The site on this DUF6894 domain-containing protein from Nitrobacteraceae posed a problem of mixed chemistry. Hydrophobic side chains on its strands lay among carboxylates, next to an acidic loop and a helix carrying both charges. An antibody had to cover the greasy patches without burying charged groups unpaired.

Target sequence: MRRYYFDIREGDEIFSDEEGLELSTVEKVQEEAARSLADMARDAVRPPGDGSHQMSIEVRDDGGPVLQLRFTFEVERRRQ

Starting antibody Fv: VH: QVQLQESGPGLVKPSQTLSLTCSFSGFSLDTNNMAAGWIRQPSGKGLEWLAYIYVLNAKRYNPSLKSRLTISKDTSKNQVSLKITSVTAADTAVYFCARAHGTITRYWGQGTLVTVSS VL: DIQMTQSTSSLSASVGDRVTITCRASQRINGRLAWYQQKPGKAVKLLIYYADTLQSGVPSRFSGSGSGTDYTLTISSLQQEDFATYFCQQTFDSHYTFGQGTKLEIK

The predicted pose of the binder on its target:
């Protein structure tokens, strides 16, 4: 059982997790990060005007970085 | 201490819009993995999740109610608001503000009763 | 939607008893289940998340278990302050559906 902190990055912005969540396995950590990222990413599928958009969850514990999940949404129009 | 305080109209007439506000203290809505939102409980019935809003302004709605719900936040006031349009007697309930960490609803307010009646 | 069923709506027990409350999901939810305690006029309290992880500050007499579709909340030695209504909630998908609740009454 360790406490994991789930920081969100979008562009130059970082939103730090100050509470953390106690989880027993890295597999649970990865699934929580993935579900949280998916919940946030649904609105990002229509990015303003440019061809790409990226956000990530960066997970750490008291010993430092554990894993990172990255969502990238890219549009390449073939008829422009 | 983390505190969640609901504010609502008490009484709303049918077909009108119900507006609710939740004020948070003890943390900022700009902290990560924090979703805030609303859960309701009709009298003598179970709990029904309504909506969450996330730090990146992503929004999740109960699909059976999505067409009538609007959630928003004002980070400068540390507030989250919910609107429900075209209310009927079925919308009479205690409305709880909630704060989630990821998918986990960690903190709840005490609830505010809203009655829909002529 | 994933339906969450608490088959017992009301349960009576005495202080000191071991109490078990059950919750069934309409499909497998991979342990993505939370338990809540509700008392009249008070904020709802998170007890257990991920089926078996105790929330900070919750007494150790509370425990959760289960997998697949069947989950339980156990109070190992019932105290006077434990009479309340208990709800399960699936956190497997983005609909976050709740069980109907089980009211625990203490004689």
């Amino acid at each position: 059982m360790r406490r994991y902190y789930f920081d969100i990055r979008e562009g130059d912005e970082i939103f730090s997790d100050e509470e953390g969540l106690e989880l027993s396995t890295v597999e649970k950590v990865q699934e929580e990060a993935a579900r949280s990222l998916a919940d946030m990413a649904r609105d990002a599928v229509r990015p303003p005007g440019d061809g790409s958009h990226q956000m990530s969850i960066e997970v750490r514990d008291d010993g430092g970085p554990v894993l990172q999940l990255r969502f990238t949404f890219e549009v390449e129009r073939r008829r422009q | 201490q983390v505190q969640l305080q609901e504010s609502g109209p008490g009484l709303v007439k049918p077909s009108q819009t119900l507006s609710l506000t939740c004020s948070f203290s003890g943390f900022s809505l700009d902290t990560n993995n924090m979703a805030a939102g609303w859960i309701r409980q009709p009298s003598g019935k179970g709990l029904e999740w309504l909506a969450y809003i996330y730090v990146l302004n992503a929004k999740r709605y109960n699909p059976s109610l999505k067409s009538r719900l609007t959630i928003s936040k004002d980070t400068s006031k540390n507030q989250v608001s919910l609107k429900i349009t075209s209310v009927t007697a079925a919308d009479t309930a205690v409305y709880f503000c909630a704060r989630a960490h990821g998918t986990i609803t960690r903190y709840w307010g005490q609830g505010t009763l809203v009655t829909v009646s002529s | 939607d994933i339906q969450m069923t608490q088959s017992t709506s009301s349960l009576s027990a005495s202080v000191g008893d071991r109490v078990t409350i059950t919750c069934r999901a309409s499909q497998r939810i991979n342990g993505r289940l939370a338990w809540y305690q509700q008392k009249p006029g008070k904020a709802v309290k998170l007890l257990i998340y991920y089926a078996d992880t105790l929330q900070s500050g919750v007494p150790s007499r509370f425990s959760g278990s289960g997998s697949g579709t069947d989950y339980t909340l156990t109070i190992s030695s019932l105290q006077q302050e434990d009479f309340a209504t208990y709800f399960c909630q699936q956190t497997f998908d983005s609909h976050y559906t709740f069980g109907q609740g089980t009211k625990l009454e203490i004689k």

The structures and outcomes described here were all predictions, with no measured affinities behind them. Binder residues carry HC (heavy chain) or LC (light chain), unprefixed residues belong to the target, and numbering is sequential along each chain. Each variant was compared with the parent sequence, the best design at that point.

## HC N32W

In CDR-H1, HC N32 hydrogen-bonded to the backbone of target F6, paired main chains with S16, and lay against I8, F15 and D17. Replacing it with tryptophan left predicted binding about the same. The indole touched only D17, suggesting that the asparagine's contacts were worth less than they looked.

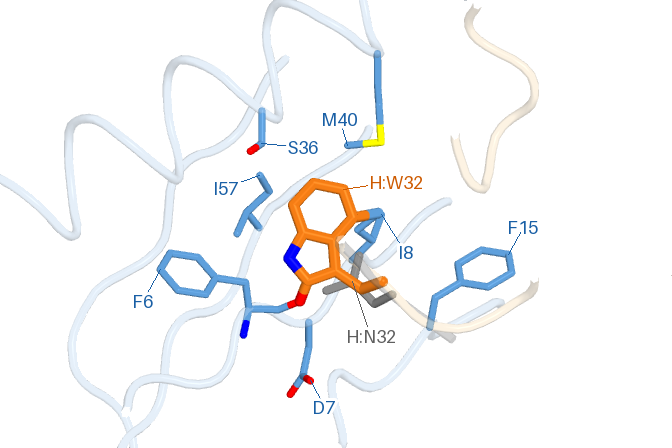
HC N32W near target F6, I8 and F15, with the old side chain gray, the new one orange and target residues blue. The close-ups each come from a single predicted structure, whose polar contacts are dashed; a bond that most other predictions lack is treated as absent in the text.

## HC V55M

HC V55, in CDR-H2, rested on the ring of F15. Methionine there was expected neither to help nor to hurt. It reached I8 as well as F15, but neighbouring HC L56 let go of I8, so one hydrophobic contact may simply have replaced another.

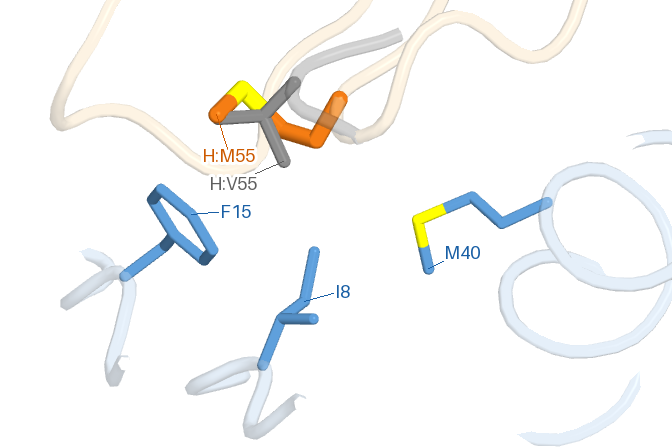
HC V55M beside target I8, F15 and M40.

## HC N32K

Lysine replaced the HC N32 amide that bonded to the F6 backbone. The variant performed much like the parent sequence in silico. A salt bridge to E18 took the place of the strand contacts, apparently an even trade.

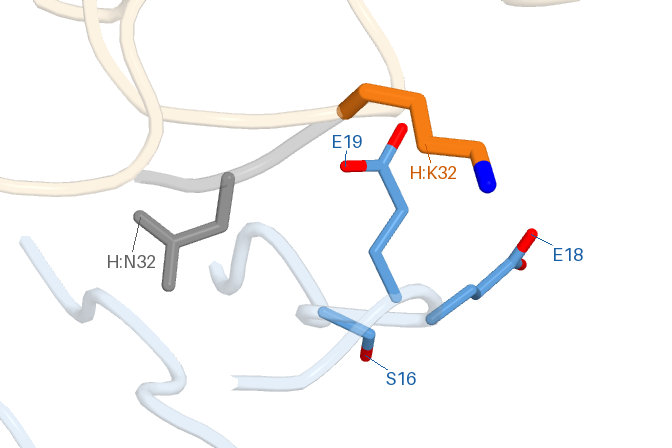
HC N32K with target S16, E18 and E19, the old binder laid onto the new pose.

## HC R60Q+R106Y

This variant exchanged two arginines for neutral residues. HC R60 in CDR-H2 lay against D39 and the like-charged R42. HC R106 in CDR-H3 sat near R3, formed a salt bridge with E19 and bonded to the G20 backbone. The pair was predicted to destabilize the complex. No reliable pose emerged, so new contacts could not be read. Losing the E19 bridge may have outweighed any relief of repulsion, but neither replacement was tested alone.

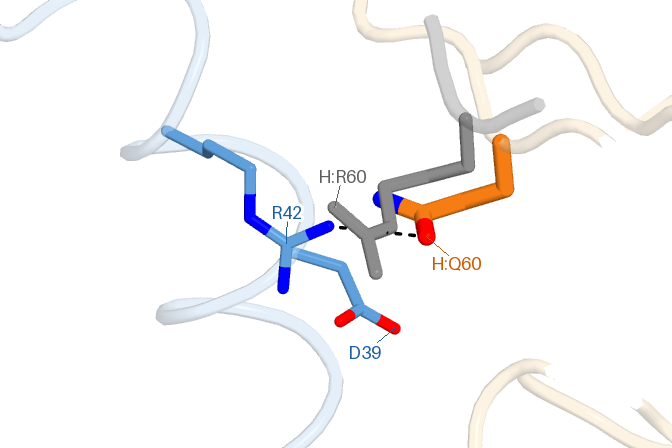
HC R60Q with target D39 and R42.

## HC N32F+V55W

Aromatic rings went in at HC N32 and HC V55, both of which touched F15. Predicted binding was weaker, and the pose was too uncertain to interpret. Two bulky groups might have crowded the same patch of strand.

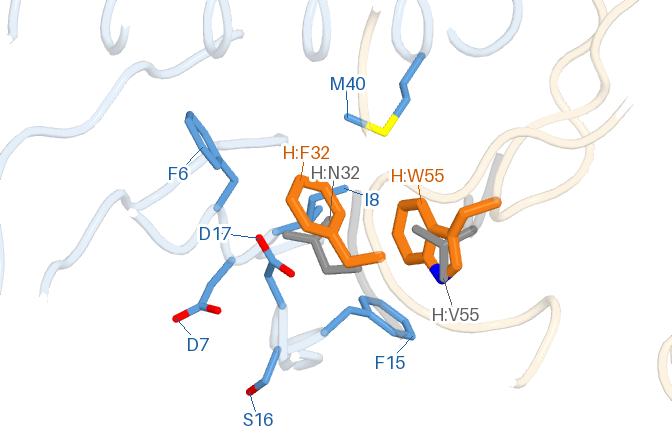
HC N32F+V55W among target F6, I8, F15, D17 and M40.

## LC Y96A

Alanine removed the ring of LC Y96 in CDR-L3, which hydrogen-bonded to D39 on the helix. The predicted stability of the complex hardly moved. Alanine made no lasting target contact, while HC N33 took over I8 and F15 from HC N32. The tyrosine's bond seemed dispensable, perhaps because water could satisfy the carboxylate equally well.

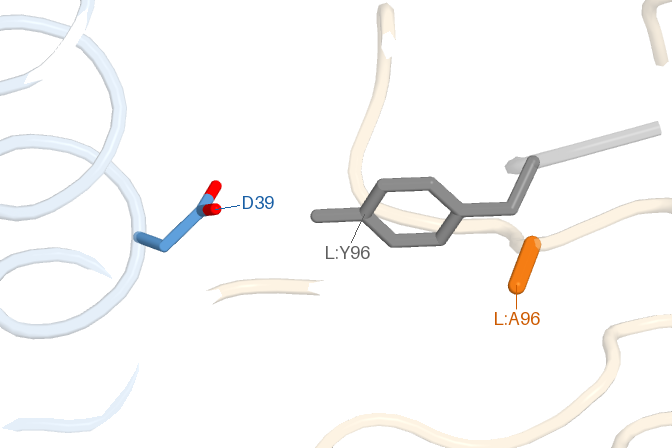
LC Y96A with target D39.

## HC N32F

Phenylalanine alone now replaced HC N32, in its place against I8, F15, S16 and D17. This variant matched the parent sequence in silico. The ring settled on D17 and E18, and HC T31 picked up the main-chain bond to S16. The earlier double replacement therefore probably suffered from HC V55W, alone or in combination.

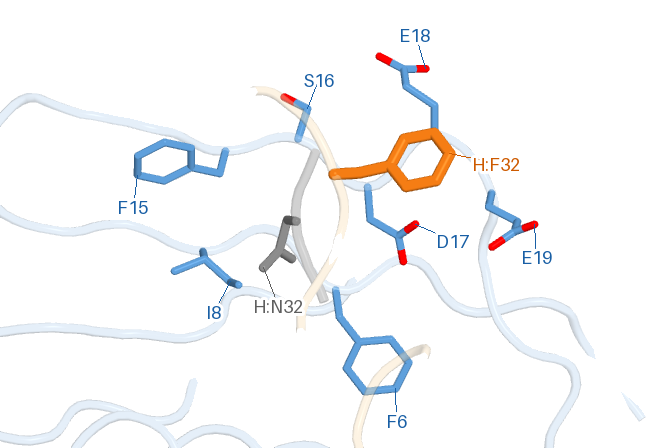
HC N32F near target F15, S16, D17 and E18.

## HC V55S

HC V55, the neighbour of F15, became a small polar serine. Predicted binding was essentially unchanged. Serine still touched F15, while HC T31 bonded to S16 and HC N33 replaced HC N32 on I8 and F15. With valine, methionine and serine all comparable, hydrophobicity seemed to matter little here.

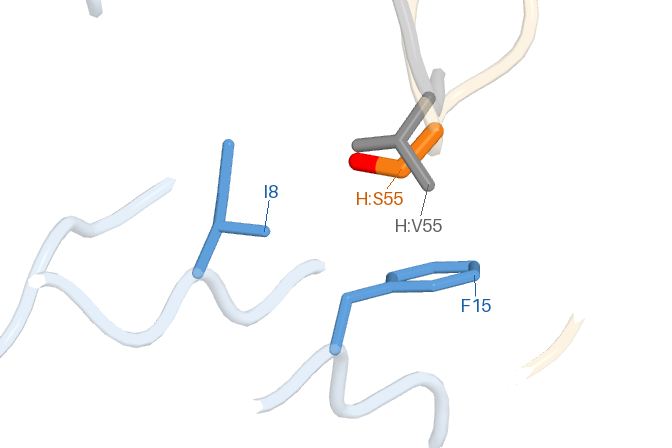
HC V55S beside target I8 and F15.

## HC D30S+N32S

Two serines entered CDR-H1, replacing HC D30, which only grazed F15, and HC N32, with its bonds to F6 and S16. The variant outperformed the starting design in silico and became the parent sequence.

Both serines stayed at the fringe of the interface. HC T31 paired with the S16 backbone and HC N33 covered I8 and F15, while HC Y54 lost D39 and HC L56 lost I8. A similar CDR-H1 rearrangement had accompanied HC V55S without benefit, so the contacts did not explain the gain. Removing a negative charge near an acidic target may have contributed, though neither replacement was isolated.

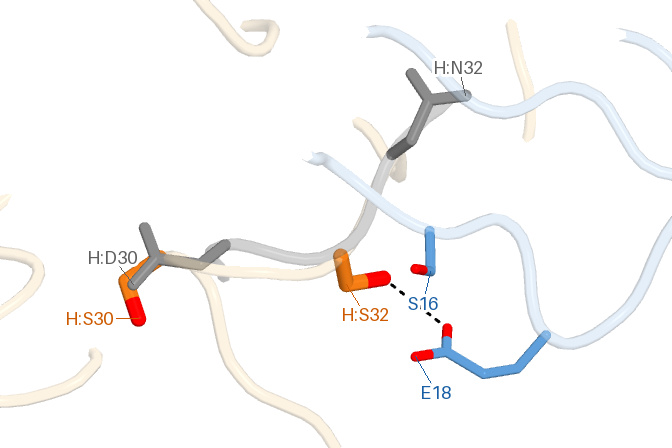
HC D30S+N32S with target S16 and E18, the old binder laid onto the new pose.

## LC T53D

LC T53 in CDR-L2 leaned on E22. Its replacement by aspartate was predicted to stabilize the complex and was carried forward. The aspartate formed a salt bridge with K28, hydrogen-bonded to both the side chain and backbone of S24, and touched M1. A hydroxyl, a backbone amide and a lysine at the start of a helix make a good home for a carboxylate, which probably explained why an acid suited this largely acidic protein. Heavy-chain contacts shifted too, with HC Y54 regaining D39 and CDR-H1 loosening from S16.

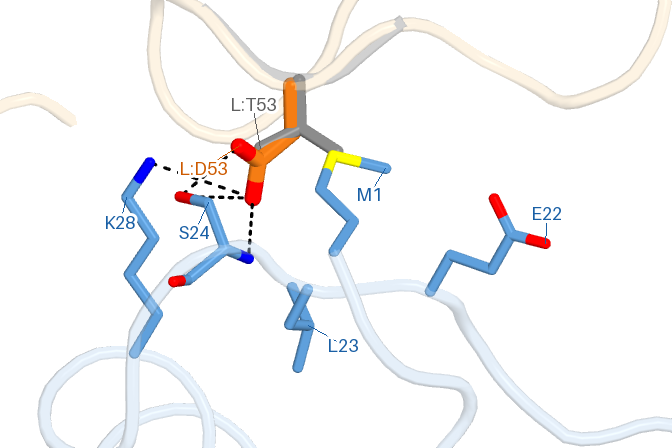
LC T53D with target M1, E22, S24 and K28, the old binder laid onto the new pose.

## LC Y50E

Glutamate replaced LC Y50, also in CDR-L2, whose side chain lay against L23 and K28 and hydrogen-bonded to E32. Predicted binding stayed level, and the parent sequence was retained. The new residue touched K28, with a backbone hydrogen bond, but brought its charge close to E32; elsewhere HC R60 lost its bridge to D39. Favorable and unfavorable interactions may have cancelled.

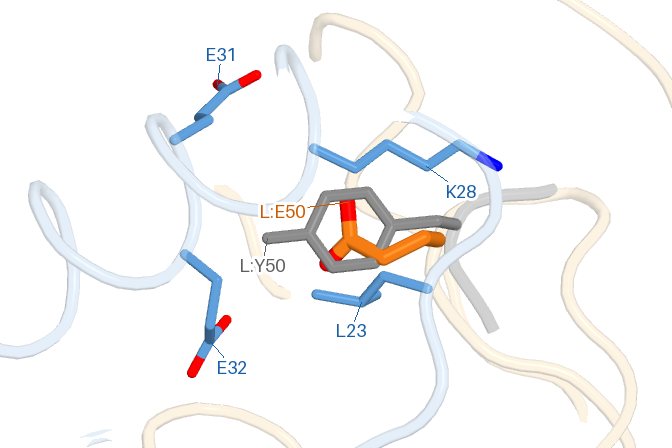
LC Y50E among target L23, K28, E31 and E32.

## LC Y49N

The framework residue LC Y49 lay across L21, E22 and L23 and bonded to the E22 backbone. With asparagine in its place, the variant underperformed in silico. The shorter side chain merely brushed L21 and L23, suggesting that the ring had supplied both cover for the leucines and the reach for that bond.

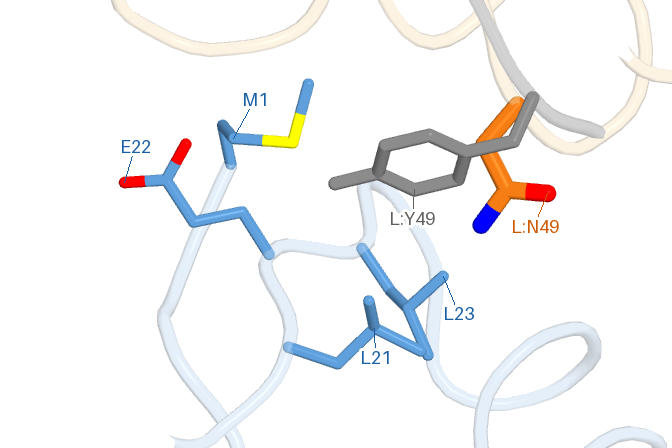
LC Y49N beside target L21, E22 and L23.

## LC F92Y

LC F92 in CDR-L3 made a backbone hydrogen bond with R35, and tyrosine added just a hydroxyl to its ring. Predicted binding was stronger, making this the new parent sequence. The tyrosine had only glancing contact with R35, so the contacts offered no explanation.

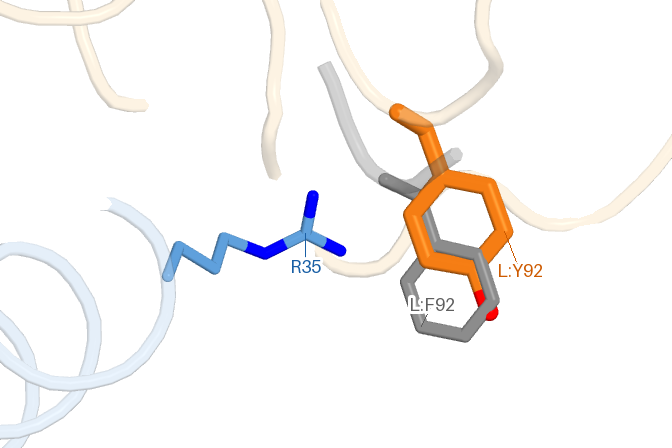
LC F92Y with target R35.

## HC A35N

HC A35 in CDR-H1 had no persistent contact with the target. Asparagine there was expected to make little difference and was not kept. It did not engage the target either, which probably accounted for the result, although LC R32 slipped off R35.

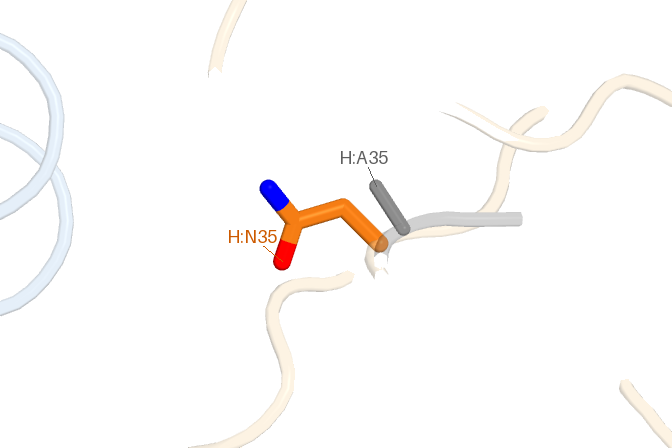
HC A35N, with no target residue close enough to draw.

## HC N33H+H101R

By now HC N33 in CDR-H1 bonded to the backbones of F6 and S16 and covered I8 and F15. HC H101 in CDR-H3 nestled against F6 and L21 and hydrogen-bonded to D17 and E32. Replacing them with histidine and arginine, respectively, was predicted to destabilize the complex severely.

HC H33 touched I8 and D17 but lost the backbone bonds. HC R101 formed salt bridges with D17 and E19 and bonded to the G20 backbone, yet gave up F6 and E32, while HC I104 came off L21. The new ion pairs apparently could not repay the loss of a close fit, though the cost could not be assigned to either replacement.

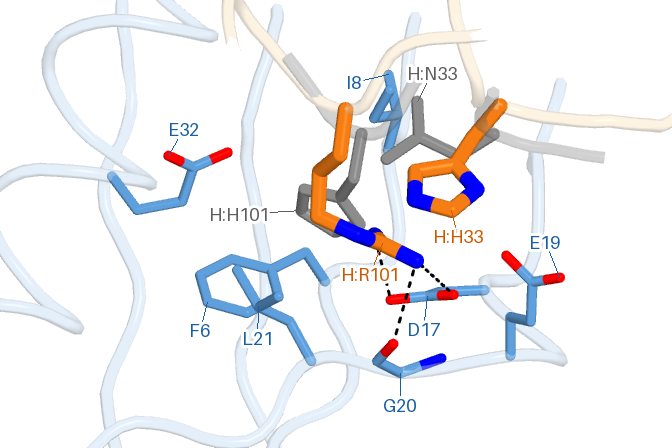
HC N33H+H101R among target F6, I8, D17, E19, L21 and E32.

## What the predictions favored

The best design carried HC D30S+N32S and LC T53D+F92Y. It far outperformed the starting design in silico, with an interface modelled at moderate confidence.

Final sequence: VH: QVQLQESGPGLVKPSQTLSLTCSFSGFSLSTSNMAAGWIRQPSGKGLEWLAYIYVLNAKRYNPSLKSRLTISKDTSKNQVSLKITSVTAADTAVYFCARAHGTITRYWGQGTLVTVSS VL: DIQMTQSTSSLSASVGDRVTITCRASQRINGRLAWYQQKPGKAVKLLIYYADDLQSGVPSRFSGSGSGTDYTLTISSLQQEDFATYFCQQTYDSHYTFGQGTKLEIK

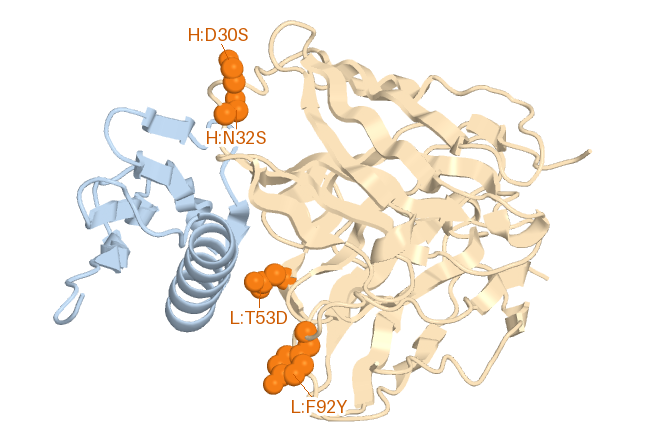
The final complex, with the target pale blue, the binder pale orange and the side chains that differ from the start as orange spheres.

The predictions favored charges matched to their local surroundings. The clearest single-replacement evidence was for a short acid at LC 53, facing S24 and K28, and a tyrosine at LC 49 over L21 to L23. Tyrosine was also preferred at LC 92, for unclear reasons.

In the modelled heavy-chain interface, the compact amide of HC N33 met the strand backbone, HC H101 combined ring packing with hydrogen bonds to D17 and E32, and HC R99, HC R106 and HC Y107 surrounded E19. HC R60 paired with D39. These looked worth preserving, although they were changed only in pairs or not at all. Serines were favored jointly at HC 30 and HC 32, while HC 32 alone, HC 55, LC 50 and LC 96 tolerated quite different side chains.

The predictions argued against shortening LC Y49 to asparagine, removing HC R60 and HC R106 together, putting large aromatics at both HC 32 and HC 55, and above all exchanging HC N33 and HC H101 together for larger residues, even when new salt bridges resulted.